# An antibody interface with ribosomal protein bS20

An arginine projects from a helix of bS20, a protein of the bacterial small ribosomal subunit, amid a surface rich in lysines. It offers a binder both a charged tip to pair with and a long stem to lie against. Here we compare variants of an antibody Fv directed at this surface. Every structure and outcome is computed rather than measured, with each effect resting on a model's assessment of the predicted interface.

Target sequence: MPNIQSAKKRMRQNEKRRVHNKSIKSAVKTHVKNFLSLVEKGEAEQAKKELPVVTSQLDKAWQKGLYHKNYVARKKSSLHKKLNNMAAAE

Starting Fv: VH: EVQLVQSGAEVKKPGSSVKVSCKASGGTDSYFAVSWVRQAPGQGLEWMGAIDLDDGITNYAQKFQGRVTITADESTSTAYMELSSLRSEDTAVYYCARADGDYDTLAYWGQGTLVTVSS VL: NFMLTQPHSVSESPGKTVTISCTRSSGSIGSFSVQWYQQRPGSAPTTVIYENSKRPSGVPDRFSGSIDSSSNSASLTISGLKTEDEADYYCQSLSDDAYYHIFGGGTKLTVL

Co-folded model of the target and the binder:
């Protein structure tokens, strides 16, 4: 039978992993919001520079198994479309 | 288990707007997006659009671009679909559906909301 | 975008096997996974197959799914047909840009 001390250690380690994984997802969300803000403000050069940073963060989260590849693909496509629409509007 | 409960049936005049709500309960940390799918009488399923709950990014089917607005309120676990400039061909049952972790699968569906557009 | 084409209707007797096809018009059926939904009259759709061939919990193993690259199609197979299987069935996949959910036109299954 596992003892109470072993079970408490496993619970603490699981909580630490959960918090770390949530912070990775929060970083992705922050980078996406920063990019969308640049697009809304018409900051085309800064948006072009930020997009590779955002896609890198999405790929990092995917490599850690936090997002499905289809979610990552859809998000990247959506962000590229927003940048392209910005360029078309001048 | 996740349950999606939609607002009640509506009768609308042509040219008006309708806003349908979709409240989720249970298991909410397991889904990314809420999709809206409609079904005209005797017809198939037609995807209208979705909202990503992580960042509020929306994607709409081209047919509905400019007439549909999808929003979400995280504090109430409720998503909304508003369709404007209603026509008689917009008469349909409107479903909300929640994708699970891969987005591909519409794993959970609301009960549907009948919207009737008649003069 | 592409279309997913299903037969309009199929019928078969209880205890028999039926297969419903879902043919993709352009690009590869293998680009994204195929889902199948069952819709009984007056009810919302429910998932019977996801990721081409997987069953959600509670779906009996007499429901199976497959894809075939040579015919560029997906198939839903229901063996040991029961009268409660009488429903409309829809296949679904993602568009190539992963934005849209594309549905087949639906197949009415009649169990005689």
């Amino acid at each position: 039978m596992p003892n109470i001390q072993s079970a408490k250690k496993r619970m603490r380690q699981n909580e630490k992993r959960r918090v770390h994984n949530k912070s990775i997802k929060s970083a992705v969300k922050t980078h996406v919001k920063n990019f969308l803000s640049l697009v809304e403000k018409g900051e085309a050069e800064q948006a072009k520079k930020e997009l590779p940073v955002v896609t890198s963060q999405l790929d990092k989260a995917w490599q850690k198994g936090l997002y499905h590849k289809n979610y990552v693909a859809r998000k990247k496509s959506s962000l590229h479309k927003k940048l392209n629409n910005m360029a078309a509007a001048e | 288990e996740v349950q999606l409960v939609q607002s009640g049936a509506e009768v609308k005049k042509p040219g008006s707007s309708v806003k349908v709500s979709c409240k989720a309960s249970g298991g909410t940390d397991s889904y990314f997006a809420v999709s809206w799918v409609r079904q005209a009488p005797g017809q198939g399923l037609e995807w209208m659009g979705a909202i990503d709950l992580d960042d509020g990014i929306t994607n709409y089917a081209q047919k509905f671009q400019g007439r549909v607005t999808i929003t979400a309120d995280e504090s109430t676990s409720t998503a909304y679909m508003e369709l404007s400039s209603l026509r008689s061909e917009d008469t349909a049952v409107y479903y909300c559906a929640r994708a699970d972790g891969d987005y591909d699968t519409l794993a959970y569906w609301g009960q549907g909301t009948l919207v009737t557009v008649s003069s | 975008n592409f279309m997913l084409t299903q037969p309009h209707s199929v019928s078969e007797s209880p205890g028999k096997t039926v297969t419903i096809s879902c043919t993709r018009s352009s690009g590869s059926i293998g680009s994204f996974s195929v889902q199948w939904y069952q819709q009984r009259p007056g009810s919302a759709p429910t998932t019977v197959i996801y990721e081409n061939s997987k069953r959600p919990s509670g779906v009996p193993d007499r429901f199976s799914g497959s894809i075939d690259s040579s015919s560029n199609s997906a198939s839903l197979t229901i063996s040991g047909l029961k009268t409660e299987d009488e429903a409309d069935y829809y296949c679904q996949s993602l568009s190539d840009d992963a934005y849209y959910h594309i549905f087949g036109g639906g197949t009415k299954l009649t169990v005689l």

The prefixes H: and L: mark the antibody's heavy and light chains, and residues without a prefix belong to the target. Numbering runs sequentially along each chain. Each mutant is made from, and compared with, the best design so far, called the baseline.

In the starting complex, H:Asp52 forms salt bridges with that arginine, Arg74, and with its neighbor Lys75, which also pairs with H:Asp55. The CDR-H3 loop meets His68, Asn70 and Arg74, while CDR-L3 follows the helix from Arg74 to Lys81.

## The CDR3 loops

The first mutant carries H:p.Asp102Thr, and its predicted binding worsens. In the baseline, this CDR-H3 aspartate rests against His68. Threonine removes the charge and branches close to the backbone, either of which might disturb the loop. The mutant cannot be placed reliably on the target, however, so there are no new contacts to settle the cause.

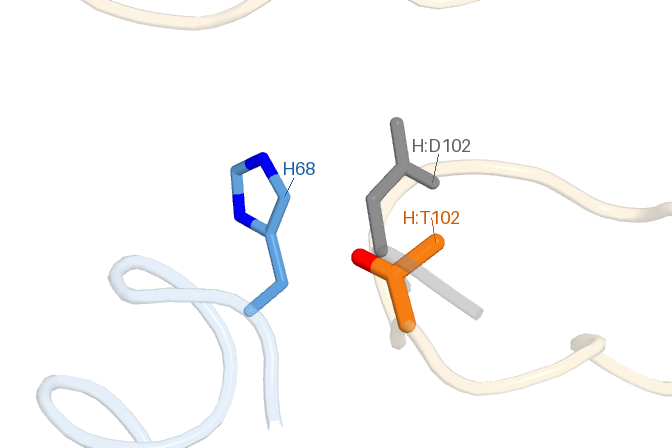
H:p.Asp102Thr beside His68, with the old side chain in gray, the new one in orange and the target in blue. Here and below, any dashes link polar atoms that lie close in one sampled model; only those that persist from model to model count as bonds in the text.

In the L:p.Ala98Gln mutant, the modeled association with the target is weaker than in the baseline. The alanine, in CDR-L3, sets its methyl group against Arg74. A long polar side chain may be hard to accommodate there, although the mutant's position is too uncertain to show this.

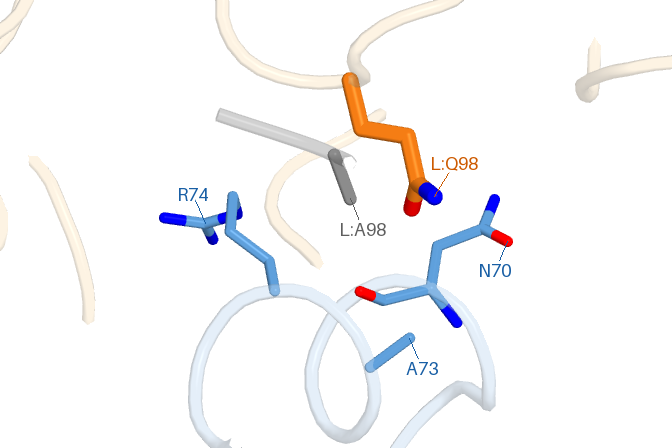
L:p.Ala98Gln with Asn70, Ala73 and Arg74 of the target.

The model estimates that H:p.Asn59Gln + L:p.Ala98Asp + L:p.Tyr99Gln diminishes binding. Beforehand, H:Asn59 of CDR-H2 grazes Arg74 and Ser78, and L:Ala98 touches Arg74. L:Tyr99 lies along Ser77, Ser78 and Lys81, hydrogen bonding to the backbone of the serines. No dependable arrangement emerges for the mutant, and the loss cannot be assigned to any one substitution. The starting design remains the baseline.

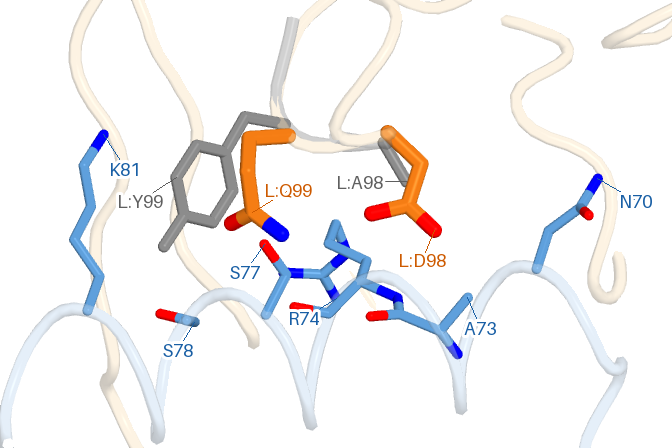
L:p.Ala98Asp + L:p.Tyr99Gln, with the mutant laid onto the earlier design's pose near Arg74, Ser77, Ser78 and Lys81.

Predicted binding after L:p.Tyr99Leu is far better than that of the baseline. Leucine gives up the tyrosine's hydrogen bonds and its contact with Lys81, settling against Arg74, Ser77 and Ser78. Elsewhere, H:Asn59 gains a hydrogen bond to Lys81, and H:Asp104 loses its close fit with Asn70. A compact nonpolar side chain plausibly suits this stretch of helix better and leaves Lys81 free for another partner. Hydrogen bonds need not be worth keeping, since polar groups must shed water to make them. This mutant becomes the baseline.

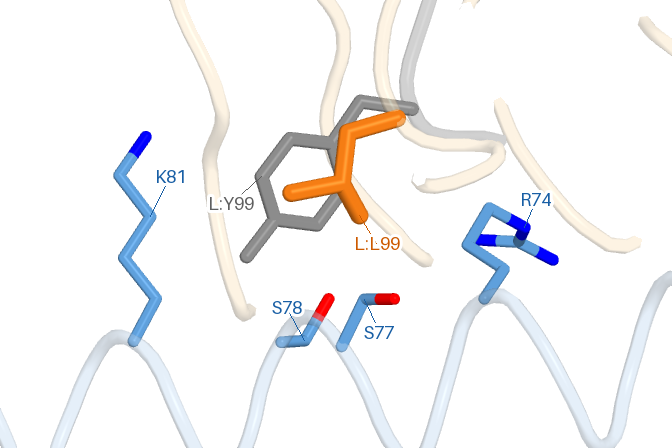
L:p.Tyr99Leu with Arg74, Ser77, Ser78 and Lys81.

## CDR-H2 beside Ser78

The modeled complex suggests that H:p.Asn59Thr loosens binding relative to the baseline. The asparagine hydrogen bonds to Ser78 and Lys81, whereas threonine keeps no lasting contact with the target. Its hydroxyl sits closer to the backbone than the amide does and probably cannot span the gap. Asparagine stays.

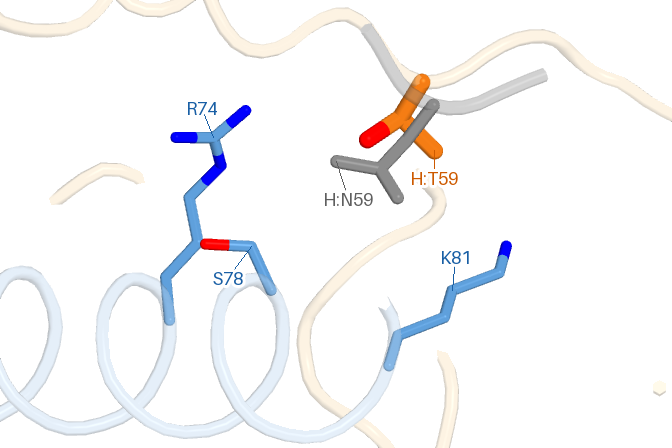
H:p.Asn59Thr with Arg74, Ser78 and Lys81.

The next substitution is H:p.Ile57Tyr, and computed binding worsens sharply. Isoleucine nestles against Leu36, Ser78 and Lys82, and tyrosine retains the last two but leaves Leu36. The changes spread: H:Tyr31 gains contact with Tyr67 and Tyr71, and H:Asp55 with Leu36, while H:Phe32 parts from Tyr71, L:Leu99 parts from Arg74, and H:Asn59 loses its bond to Lys81. The larger ring seems to shift how the antibody sits, and the substitution is dropped.

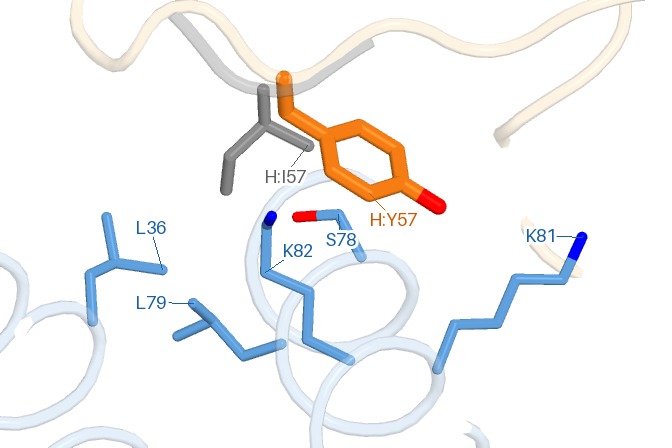
H:p.Ile57Tyr among Leu36, Ser78, Leu79, Lys81 and Lys82.

## Around Arg74 and Lys75

In the H:p.Asp102Gln + H:p.Asp104Glu + L:p.Tyr100Ser mutant, binding is predicted to be stronger than in the baseline. H:Asp102 touches His68 and makes a backbone hydrogen bond with Asn70, whereas glutamine only brushes His68. In CDR-L3, serine forfeits the hydrogen bond from L:Tyr100 to Lys81. At H:104, the aspartate's hydrogen bond to Asn70 gives way to a glutamate that lies along Asn70, Tyr71 and Arg74 and forms a salt bridge with the arginine.

Contacts also appear between H:Asp52 and Arg74, L:Phe32 and Ala73, and L:Leu94 and Asn70. Meanwhile H:Asp54 loses its links to Tyr71 and Lys75, and L:Leu99 leaves Arg74. Glutamate's extra reach is an attractive explanation for the gain, but this comparison does not isolate it. All three substitutions pass into the new baseline.

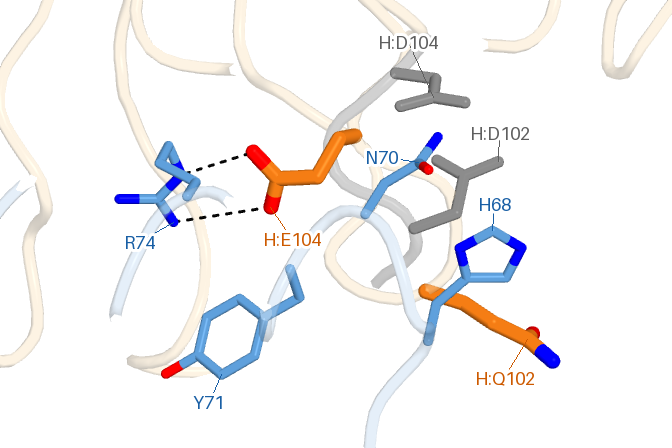
H:p.Asp102Gln + H:p.Asp104Glu near His68, Asn70, Tyr71 and Arg74, with the old binder laid onto the new pose.

By the model's estimate, H:p.Asp55Phe greatly diminishes binding. The CDR-H2 aspartate forms a salt bridge with Lys75. Phenylalanine touches Lys29, Val32 and Lys75 but cannot balance a positive charge. H:Asp52 and H:Glu104 also lose their close fit against Arg74, and the glutamate leaves Tyr71. Added nonpolar contact appears to be a poor exchange for an ion pair here, so aspartate is retained.

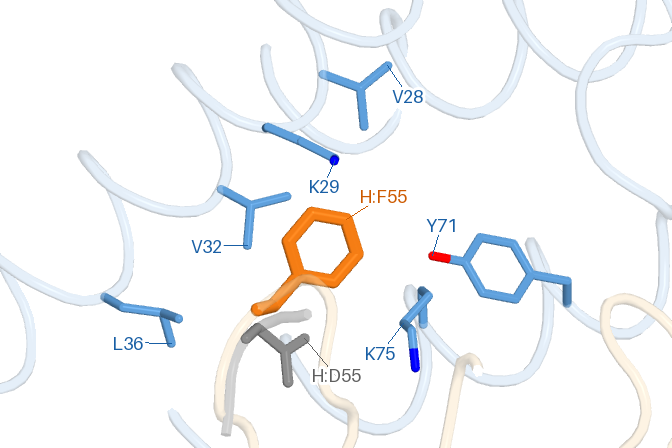
H:p.Asp55Phe with Lys29, Val32, Leu36, Tyr71 and Lys75.

## The flanks of the helix

After H:p.Tyr31Phe + L:p.Phe32Leu + L:p.Leu99Tyr, expected binding is far worse than that of the baseline. In CDR-H1, the ring at H:31 keeps Tyr67 but trades Tyr71 for Lys29. In CDR-L1, L:Phe32 covers Asn70 and Ala73, whereas leucine scarcely reaches Asn70. Tyrosine at L:99 meets Lys81 instead of Ser77 and Ser78. CDR-H3 gains hydrogen bonds to His68 and Asn70, but H:Asp52 and H:Glu104 no longer lie against Arg74. Reversing the favorable substitution at L:99 is a likely contributor, though the three effects are not separated. None is carried forward from this mutant.

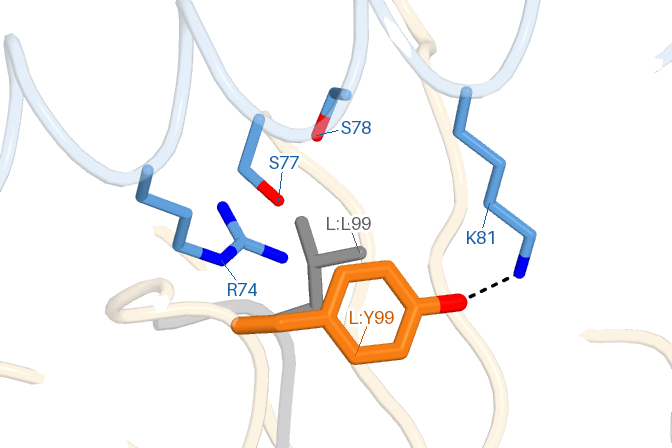
L:p.Leu99Tyr with Arg74, Ser77, Ser78 and Lys81.

The modeled complex indicates that L:p.Leu99Asp loosens binding considerably. Aspartate exchanges the leucine's fit against Ser77 and Ser78 for a salt bridge with Lys81, which L:Asp97 now pairs with too. Contacts are lost between H:Asp52 and Arg74, H:Ile57 and Ser78, and L:Phe32 and Ala73. Even on a basic target, this position seems to reward nonpolar shape over complementary charge. Leucine stays.

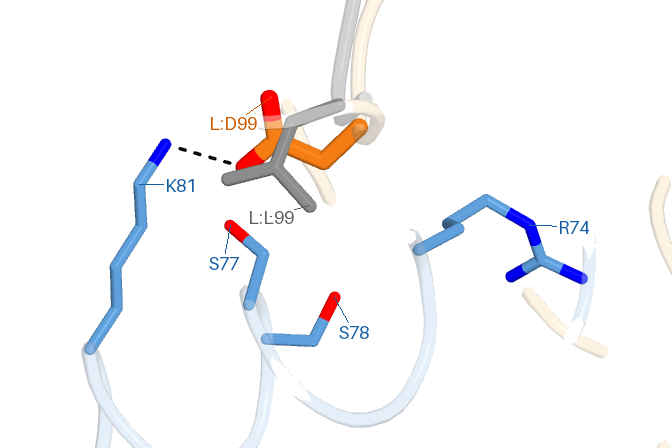
L:p.Leu99Asp with Arg74, Ser77, Ser78 and Lys81.

With H:p.Tyr103Gly, predicted binding worsens. This CDR-H3 tyrosine leans on His68 in the baseline, while glycine makes only a glancing contact with Arg74. H:Asp52 and H:Glu104 again lose their close fit against the arginine. Removing the ring may both take away contact surface and make the loop more flexible. The baseline is unchanged.

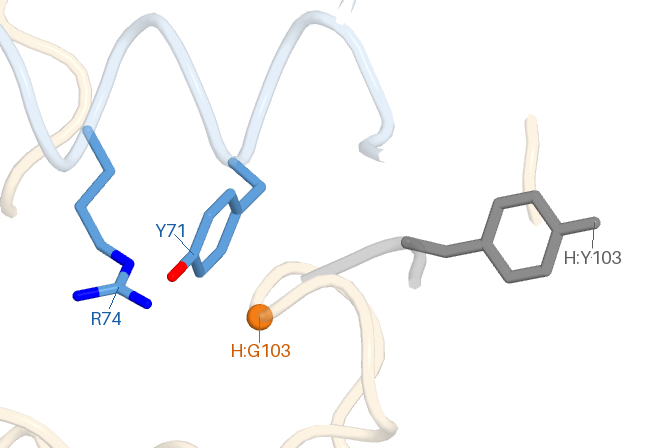
H:p.Tyr103Gly near Tyr71 and Arg74, with the old binder laid onto the new pose.

## The patch from Asn70 to Arg74

In the L:p.Phe32Leu mutant, the computed association is stronger than in the baseline. Phenylalanine touches Asn70 and Ala73. Leucine releases Ala73, stays against Asn70 and adds a backbone hydrogen bond with it, perhaps because the smaller side chain permits a closer approach. The same substitution is part of the much poorer triple mutant above, which shows how a combination can hide a useful change. This mutant becomes the baseline.

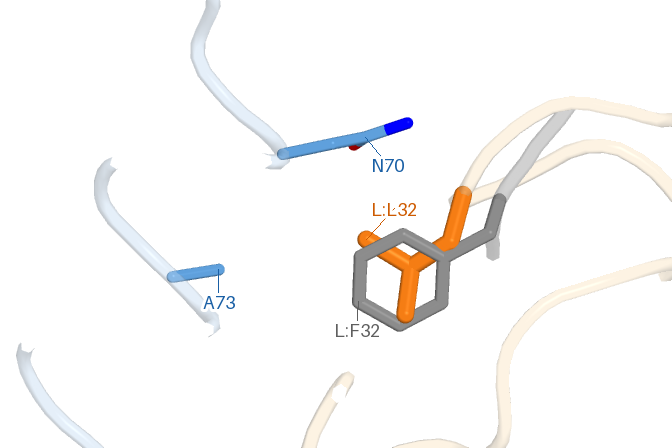
L:p.Phe32Leu beside Asn70 and Ala73.

The model estimates that H:p.Glu104Gly severely diminishes binding. The glutamate's salt bridge with Arg74 and its contacts along Asn70, Tyr71 and Arg74 dwindle to a faint touch on Asn70. L:Leu32 also loses its fit against Asn70, as does L:Glu51 against His68. New links from H:Asp54 to Tyr71 and Lys75, and a backbone hydrogen bond between L:Ala98 and Arg74, do not make up the difference. The result supports a central role for the glutamate, which is kept.

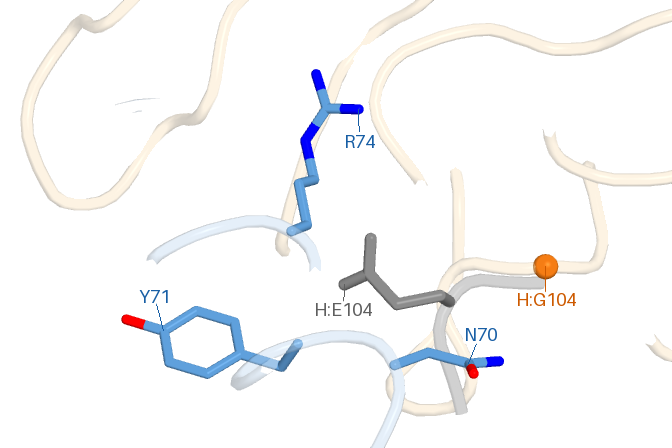
H:p.Glu104Gly with Asn70, Tyr71 and Arg74.

Predicted binding after L:p.Ala98Ser is worse than that of the baseline. Both side chains sit against Ala73 and Arg74, so the local contacts do not explain the loss. Farther away, L:Leu32 loses its hold on Asn70 and H:Tyr31 leaves Tyr67, although H:Asp54 and H:Tyr103 gain hydrogen bonds. Taken with the glutamine mutant, this suggests a preference for a small nonpolar residue, and alanine stays.

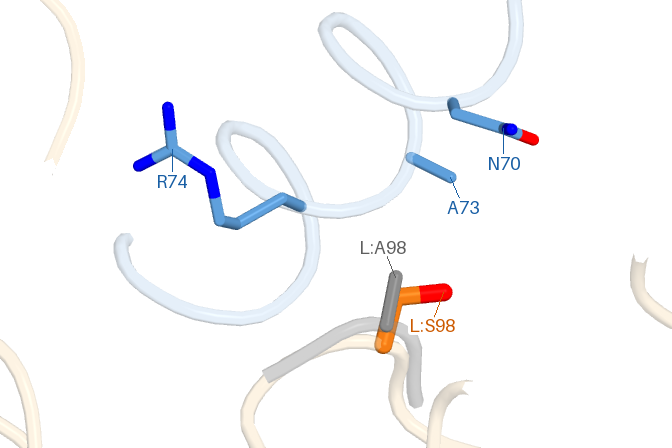
L:p.Ala98Ser with Asn70, Ala73 and Arg74.

The modeled complex suggests that L:p.Leu32Asn loosens binding. Asparagine is close to leucine in size, yet it sustains neither the contact nor the backbone hydrogen bond with Asn70. H:Tyr103 and L:Glu51 no longer lie against His68, nor H:Glu104 against Arg74, while H:Asp54 and H:Asn59 gain polar contacts. The amide may prefer water to the surface that leucine covers. Leucine is retained.

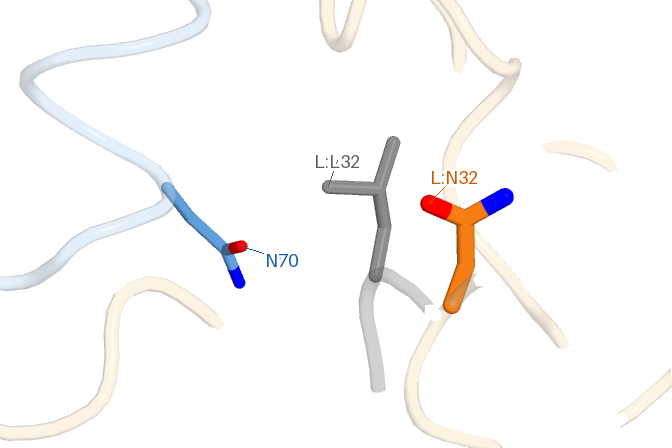
L:p.Leu32Asn beside Asn70.

For H:p.Glu104Ser, the prediction is that binding worsens. Serine only skims Asn70 and lacks the glutamate's contact with Tyr71 and salt bridge with Arg74. L:Leu32 lets go of Asn70, H:Gln102 replaces H:Tyr103 against His68, and H:Asp54 again engages Tyr71 and Lys75. The penalty is smaller than with glycine, but both mutants point to a need for length and negative charge. The baseline stands.

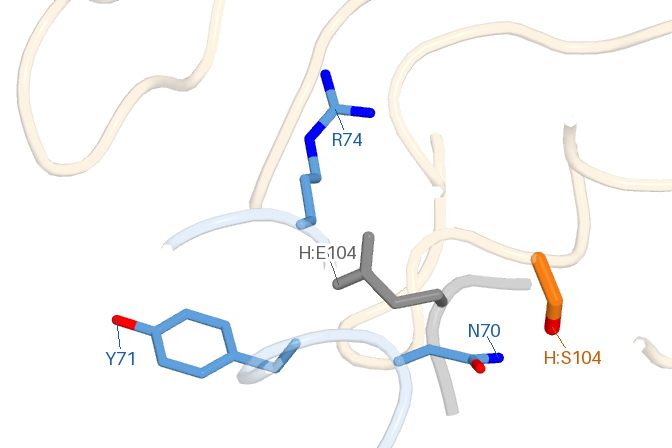
H:p.Glu104Ser with Asn70, Tyr71 and Arg74.

## The whole interface

The best design of the series carries H:p.Asp102Gln + H:p.Asp104Glu + L:p.Phe32Leu + L:p.Tyr99Leu + L:p.Tyr100Ser. It is predicted to bind far better than the starting Fv, and its interface is modeled with confidence.

Final Fv: VH: EVQLVQSGAEVKKPGSSVKVSCKASGGTDSYFAVSWVRQAPGQGLEWMGAIDLDDGITNYAQKFQGRVTITADESTSTAYMELSSLRSEDTAVYYCARADGQYETLAYWGQGTLVTVSS VL: NFMLTQPHSVSESPGKTVTISCTRSSGSIGSLSVQWYQQRPGSAPTTVIYENSKRPSGVPDRFSGSIDSSSNSASLTISGLKTEDEADYYCQSLSDDALSHIFGGGTKLTVL

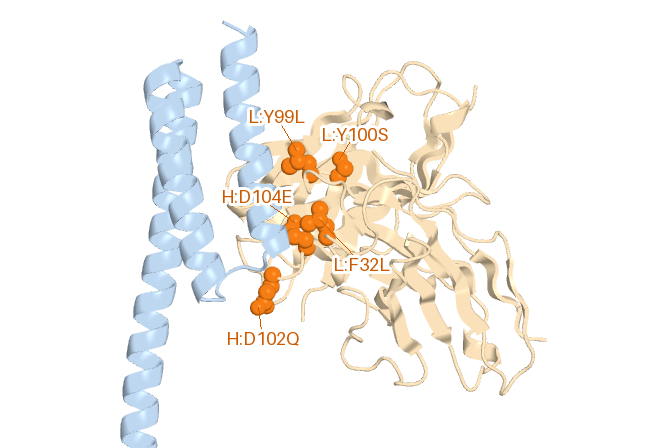
The final complex, with the target in pale blue, the binder in pale orange and the side chains that differ from the start as orange spheres.

At the center of the site, the predictions favor acidic side chains that reach Arg74 and Lys75. H:Glu104 pairs with the arginine, H:Asp55 with the lysine, and H:Asp52, which is not varied here, with both.

Around these charges they favor aliphatic residues of modest size: L:Leu99 on Ser77 and Ser78, L:Leu32 on Asn70, L:Ala98 on Ala73 and Arg74, and H:Ile57 against Leu36, Ser78 and Lys82. The amide of H:Asn59 reaches Lys81, and the rings of H:Tyr103 and H:Tyr31 cover the region of Tyr67, His68 and Tyr71.

The predictions disfavor aromatic bulk at H:55, H:57 and L:99, polar replacements at L:32, L:98 and L:99, and shorter side chains at H:59, H:103 and H:104. A new salt bridge or hydrogen bond is no guarantee of better predicted binding, so each is best weighed against the contacts it displaces, especially those around Arg74.